# A nanobody against a DUF2769 domain-containing protein

The starting design was a nanobody modelled against a DUF2769 domain-containing protein from Methanosarcinales, sitting with all three CDR loops across its helices and loops. Every structure and binding effect described here comes from prediction, not experiment.

Target sequence: MPVEDTKDNLNICMDYCGTCPSLPFPTNPMLFCARGSSPEKIEKKGCKCPTCPVHEKHKLKGFYFCDSGKAP

Starting nanobody: QVQLQESGGGLVQAGGSLRLSCAASGTISDINLMGWYRQAPGKEREFVATISYRGVTRYADSVKGRFTISRDNAKNTVYLQMNSLKPEDTAVYYCAVYDVGVGPHYRDYDYWGQGTQVTVSS

Computed backbone of the complex, before any changes:
Amino acid sequence: MPVEDTKDNLNICMDYCGTCPSLPFPTNPMLFCARGSSPEKIEKKGCKCPTCPVHEKHKLKGFYFCDSGKAP
Amino acid sequence: QVQLQESGGGLVQAGGSLRLSCAASGTISDINLMGWYRQAPGKEREFVATISYRGVTRYADSVKGRFTISRDNAKNTVYLQMNSLKPEDTAVYYCAVYDVGVGPHYRDYDYWGQGTQVTVSS
């Protein structure tokens, strides 16, 4: 189930990925599970995906989409 | 075209407090992050704090419990209350805004202020 690139999902993402310890600030593109990976190198210092409502709603497998790209 | 204006820096004695403000002018969406970074002489710019539009915060470990980030969405202004200041907090503090677009031709933007000097004397 692909994640939709919507305002609602972006708002959720700003609270989770936007405040994630693994992401530099500012970050690009945000909503990585819908939009693709960050062009910036990611140091994996923890991930908020396990608690993210978008992750739960779409029953995504995996995390660190900022590194790996869009969720299938 | 977003412009950021920091204010509130200055010289303060160790243990003292300062409150930084940063007002964003121009048009930004209600999908953004605001935050503060700092850079001491001879060092790389480092993260201090960030706050989402809905008020979710994150702090660098070195400032947790001493600094508080807040924002006023009606004024597009972010604040950094700095308490219990230490000489190692001495740096130029930069306001930053990351304004995320929505739609088929979205453009993600990052905006930076010119910085405000904070000096903490021992």

Numbering runs sequentially along each chain, not by an antibody scheme. In CDR1, D30 formed a salt bridge with target K7, and I31 lay against target K7, L10 and M14. CDR2 held target D15 through S52 and R54 and covered target T19 to P21. CDR3 reached from target L10 and M14 to the T27–M30 loop and R35, while framework Y37 rested on target F25. This was the first working design.

## 1. R54P and D108L

This mutant was predicted to diminish binding. R54 in CDR2 had formed a salt bridge with target D15, and D108 in CDR3 another with target R35. Neither proline nor leucine can pair with a charge, which may explain why no reliable pose emerged. Both edits were dropped.

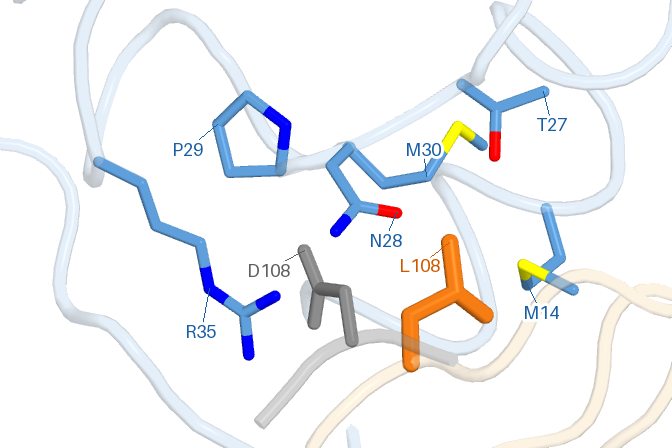
Binder edit D108L near target N28 and R35, with the old side chain gray, the new one orange and target residues blue. These views use one predicted model apiece and draw its polar contacts as dashes; only those that persist from model to model count as bonds in the text.

## 2. D99Q and D108N

Together these CDR3 edits were predicted to boost binding. Position 99 had no consistent contact before or after. N108 gave up the salt bridge to target R35 but hydrogen-bonded to target N28 and the backbone of P29. An amide can donate hydrogen bonds where a carboxylate cannot, a plausible source of the gain, though neither edit was tested alone. This mutant became the working design.

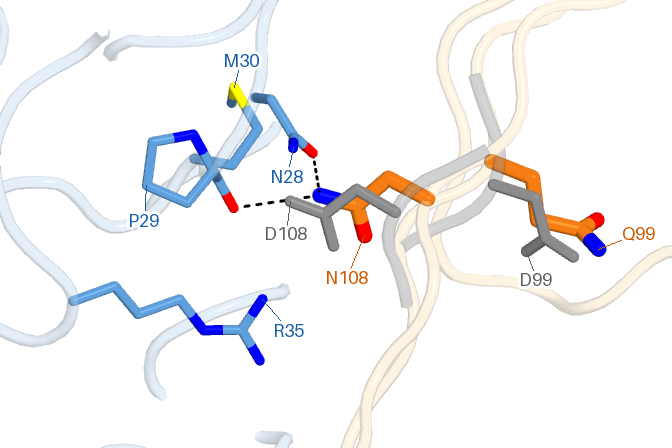
Binder edits D108N and D99Q with target N28, P29, M30 and R35.

## 3. R54Y and V100L

The pair was predicted to diminish binding sharply. R54 had lain against target N11 and paired with D15, while V100 in CDR3 touched target M14 and M30. The mutant could not be placed with confidence. Lost charge pairing or crowding by leucine could be responsible, and neither edit was kept.

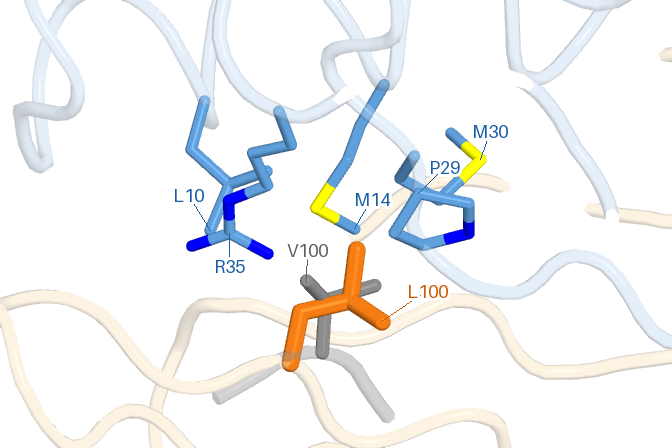
Binder edit V100L with target L10, M14 and M30.

## 4. I31L and Y98W

Predicted binding stayed about level. In CDR1, L31 still touched target K7 and L10 but exchanged M14 for N11. In CDR3, Y98 had hydrogen-bonded to target T27 and the backbone of N28; tryptophan lost those bonds and leaned on target F25 and T27. New packing may have offset the losses. The working design was unchanged.

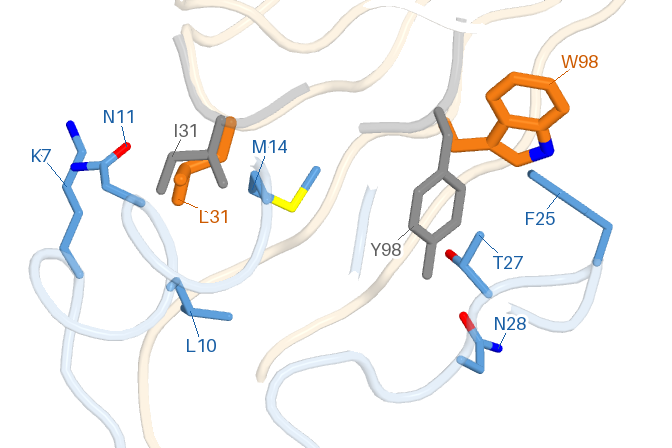
Binder edits Y98W and I31L with target K7, L10, N11, F25 and T27.

## 5. S52G and Y106Q

These edits were predicted to diminish binding. Glycine removed the CDR2 hydroxyl that bonded to target D15, and glutamine removed the CDR3 ring lying on target P29 and R35. With no dependable pose, the two losses could not be weighed separately. Both edits were discarded.

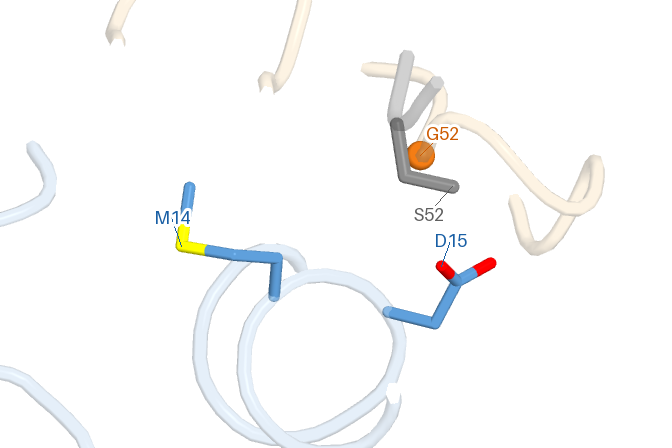
Binder edit S52G with target M14 and D15.

## 6. V102L

This CDR3 edit was predicted to leave binding much as it was. Leucine met target K7 and L10 just as valine had, suggesting that the extra carbon fitted but found nothing new. Valine stayed.

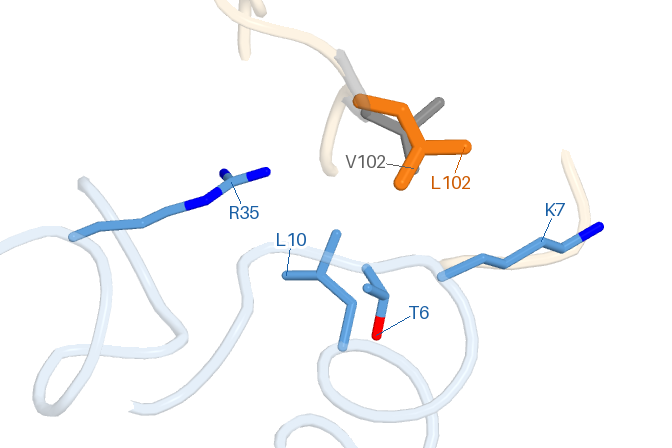
Binder edit V102L with target K7 and L10.

## 7. R54Y and Y98T

A drop in binding was predicted for this mutant. Tyrosine again removed the charge facing target D15, and threonine was probably too short to replace Y98 against target T27, N28 and M30. The pose was too uncertain to show which mattered, and the mutant was set aside.

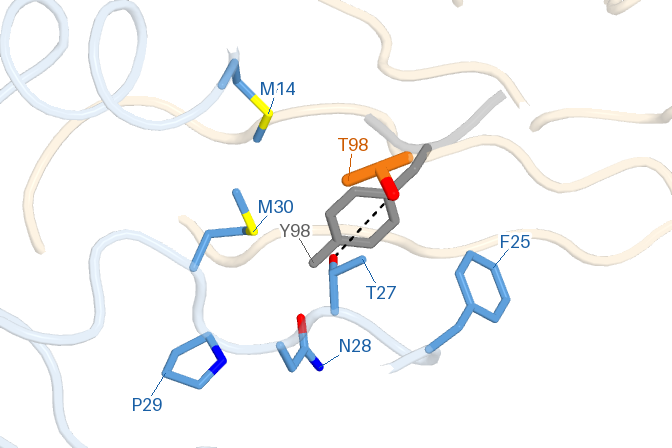
Binder edit Y98T with target T27, N28 and M30.

## 8. Y106W

The prediction showed essentially no change in binding. Tryptophan covered target P29 and R35 as tyrosine had. Flat aromatic faces suit both proline rings and arginine side chains, so either residue could apparently serve. Tyrosine was retained.

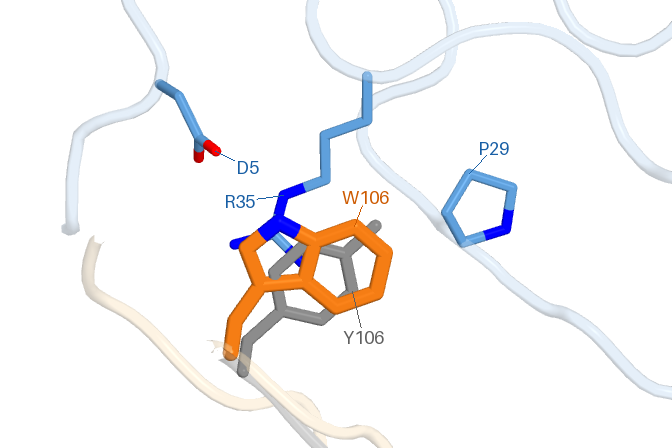
Binder edit Y106W with target P29 and R35.

## 9. Y106L

Leucine here was predicted to diminish binding. It made no lasting contact where the ring had met target P29 and R35, and other contacts slipped, including the bond from binder N108 to target N28. Hydrophobicity alone seemed insufficient without a ring's reach and shape. The edit was dropped.

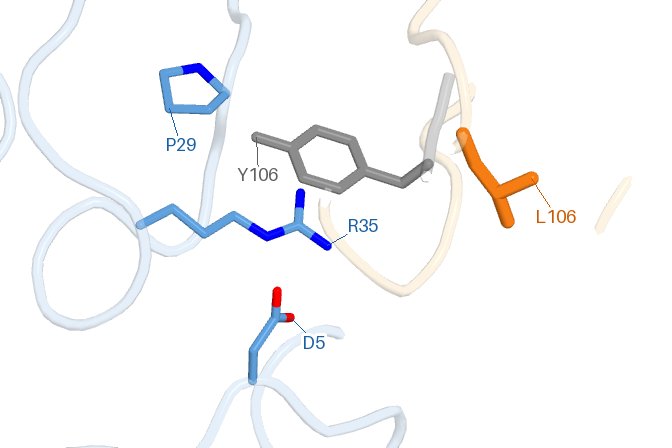
Binder edit Y106L with target P29 and R35.

## 10. D110Y

This edit near the end of CDR3 was predicted to boost binding. Aspartate had only grazed target F25 and P26, whereas tyrosine settled on P26. Binder L33 also reached target P26, and framework Y37 and F47 engaged target P24, through a backbone hydrogen bond and packing respectively. A ring probably suited this nonpolar loop better than a charge and helped seat it against the framework. The mutant became the working design.

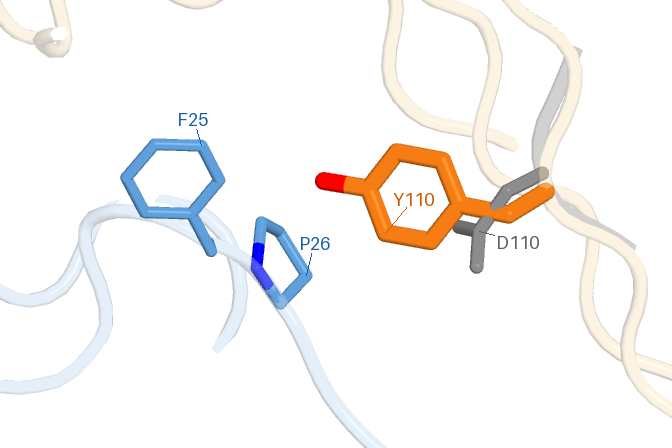
Binder edit D110Y with target F25 and P26.

## 11. R54N and G101P

Binding was predicted to diminish greatly. N54 hydrogen-bonded to target D15 but lost the salt bridge and the contact with target N11. In CDR3, P101 preserved glycine's backbone bond to target R35. The recently gained contacts of binder L33, Y37 and F47 disappeared. Either the missing charge or a stiffer loop might have shifted the fit, and neither edit was kept.

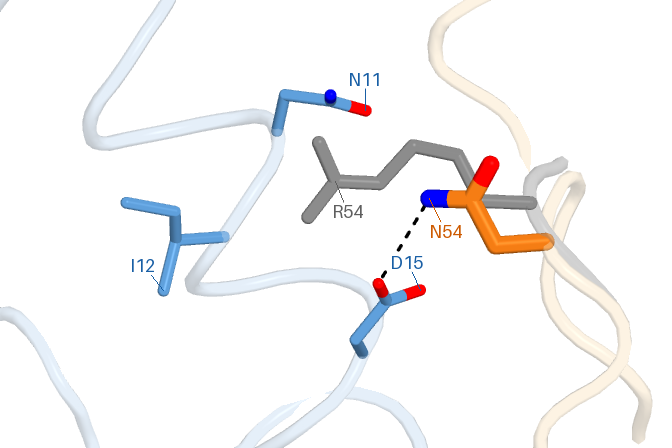
Binder edit R54N with target N11 and D15.

## 12. N108M

Methionine was predicted to diminish binding. It spread over target M14, P26, T27 and M30 and bonded to N28 through its own backbone, but lost asparagine's bond to target P29. Binder Y98 lost contacts with target T27 and N28, and the salt bridge from binder D30 to target K7 broke. The longer side chain seemed to gain packing at the expense of better-placed polar bonds. Asparagine stayed.

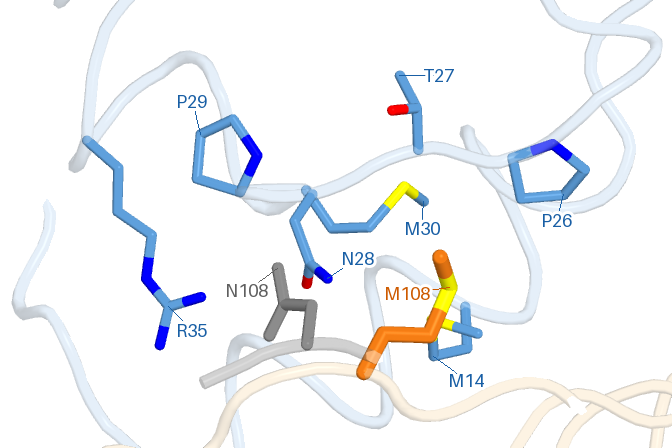
Binder edit N108M with target M14, P26, T27, N28 and M30.

## 13. L33Q and N108T

For this pair, the prediction was diminished binding. In CDR1, Q33 kept leucine's contacts with target M14 and G18 and added a bond to the G18 backbone, but left P26. T108 bonded to target N28 without reaching the P29 backbone. Either loss may have outweighed the new bonds, and the working design stood.

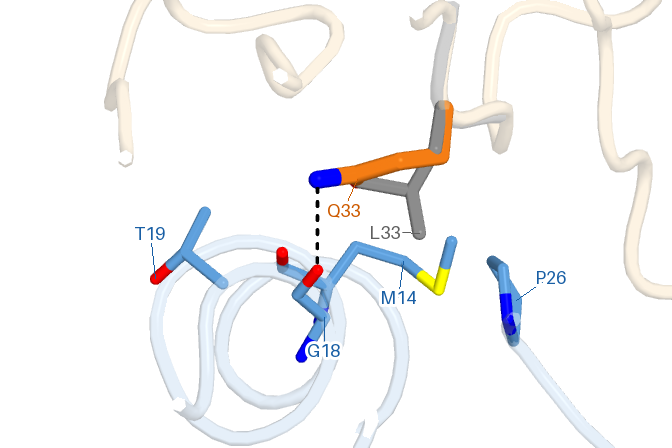
Binder edit L33Q with target M14, G18 and P26.

## 14. Y106E

Glutamate was predicted to diminish binding. Although opposite in charge to target R35, it held no stable contact there or with target P29. The binder's contacts with target P24 also vanished. As with leucine, the missing ring was the likely cause, and the edit was discarded.

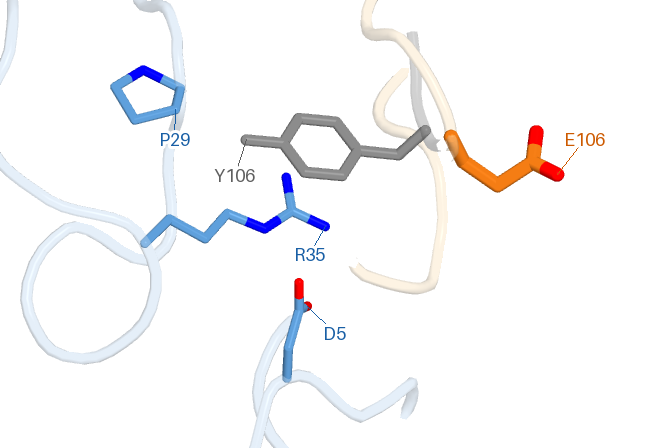
Binder edit Y106E with target P29 and R35.

## 15. S52P and N108S

A steep fall in binding was predicted, and no trustworthy pose was found. Proline lacked the hydroxyl that bonded to target D15 and could have distorted CDR2. Serine was perhaps too short to bridge target N28 and P29. Neither edit was carried forward.

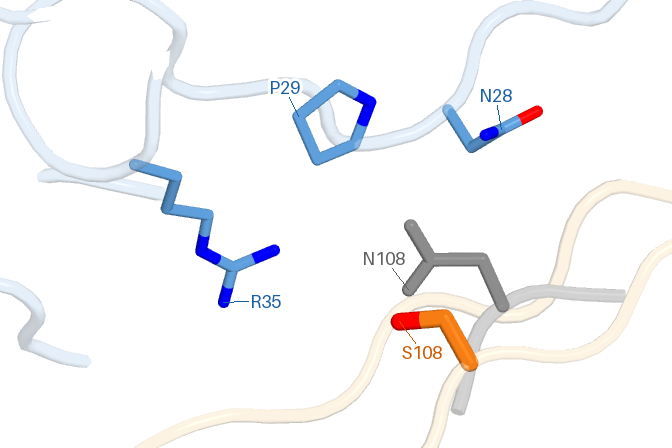
Binder edit N108S with target N28 and P29.

## 16. N32S and R58I

These edits were predicted to boost binding. In CDR1, position 32 only brushed target M14 with either residue. In CDR2, isoleucine covered target T19, C20 and P21 as arginine had, while binder T50 and Y98 lost packing on target T19 and T27 respectively. A compact nonpolar group may suit this uncharged stretch, but the contacts did not explain the gain or assign it to one edit. Both entered the working design.

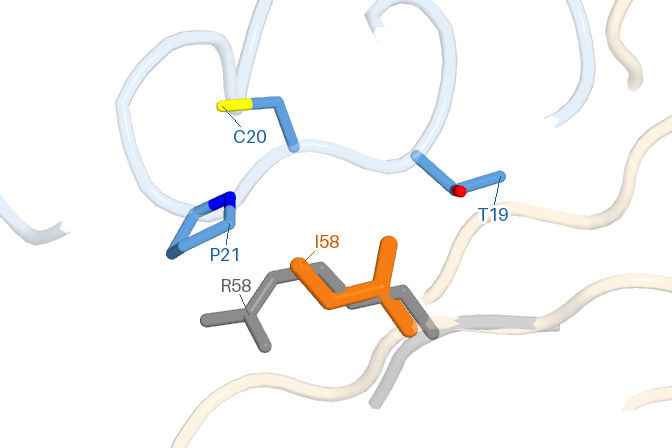
Binder edit R58I with target T19, C20 and P21.

## 17. V100I and G103Y

This CDR3 mutant was predicted to diminish binding severely. I100 kept target M14 but exchanged M30 for L10. G103 had skirted target D5 and R35, and tyrosine found no steady partner. Binder I31 lost its packing on target K7, L10 and M14, suggesting that added bulk displaced CDR1. Both edits were dropped.

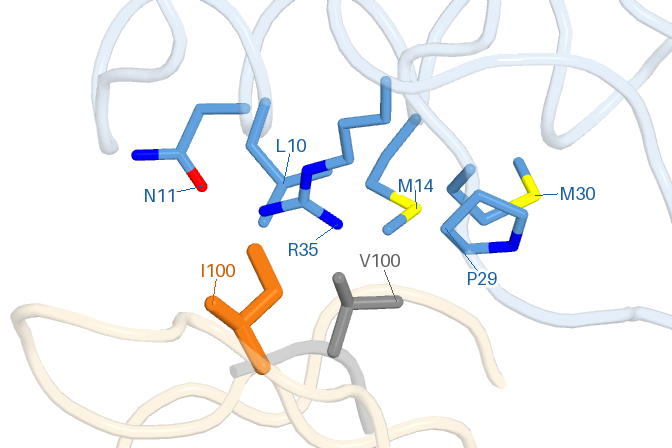
Binder edit V100I with target L10, M14 and M30.

## 18. S52L and N108K

The predicted result was a large loss of binding, without a credible pose. Leucine put a nonpolar group where serine had bonded to target D15. Lysine replaced the amide bonded to target N28 and P29 with a positive charge near target R35. Either could have been disruptive, and neither was kept.

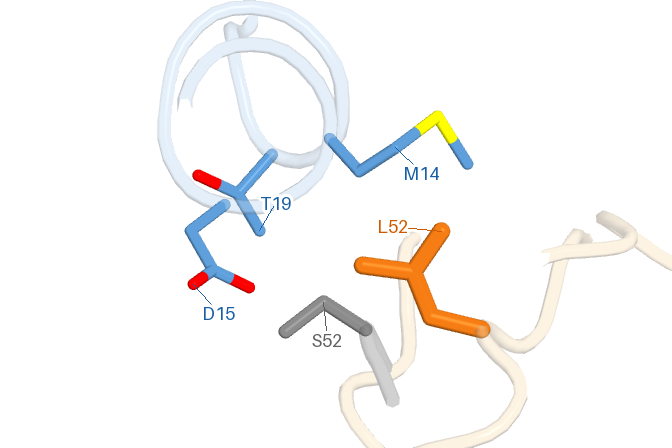
Binder edit S52L with target M14, D15 and T19.

## What the target wants from a binder

The best design was mutant 16, carrying N32S, R58I, D99Q, D108N and D110Y. It was predicted to bind far better than the start, with moderate confidence in its interface.

Final nanobody: QVQLQESGGGLVQAGGSLRLSCAASGTISDISLMGWYRQAPGKEREFVATISYRGVTIYADSVKGRFTISRDNAKNTVYLQMNSLKPEDTAVYYCAVYQVGVGPHYRNYYYWGQGTQVTVSS

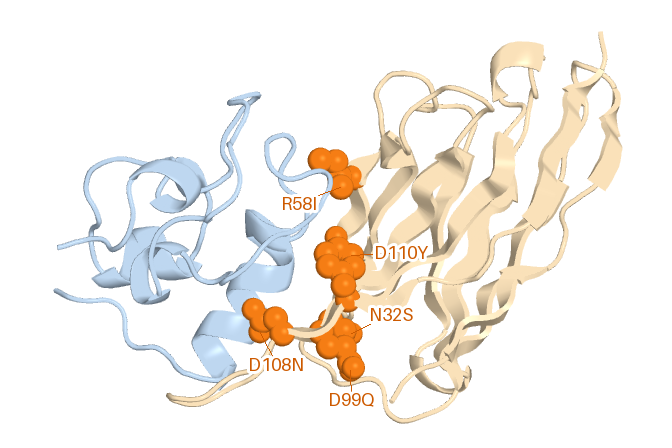
The final complex, with the target pale blue, the binder pale orange and side chains differing from the start as orange spheres.

The predictions favored aromatic rings against the target's loop prolines: Y110 on target P26, and tyrosine or tryptophan at 106 on target P29 and R35. At 108 they favored asparagine, which bonded to target N28 and the P29 backbone alongside binder Y98, itself bonded to target T27 and N28. Nonpolar I31, L33 and V100 covered target M14, I58 lay over target T19 to P21, and framework Y37, F47 and W112 supported target P24 and F25.

Among the polar contacts, D30 paired with target K7 and the G101 backbone bonded to target R35. Facing target D15, the predictions favored keeping S52 and R54, although the final model showed R54 packing there without its salt bridge. Every mutant altering either residue fared worse, always with a second edit present.

The clearest things to avoid were a nonaromatic residue at 106 and methionine at 108. Paired edits also cautioned against other replacements for N108 and extra bulk at 100 or 103.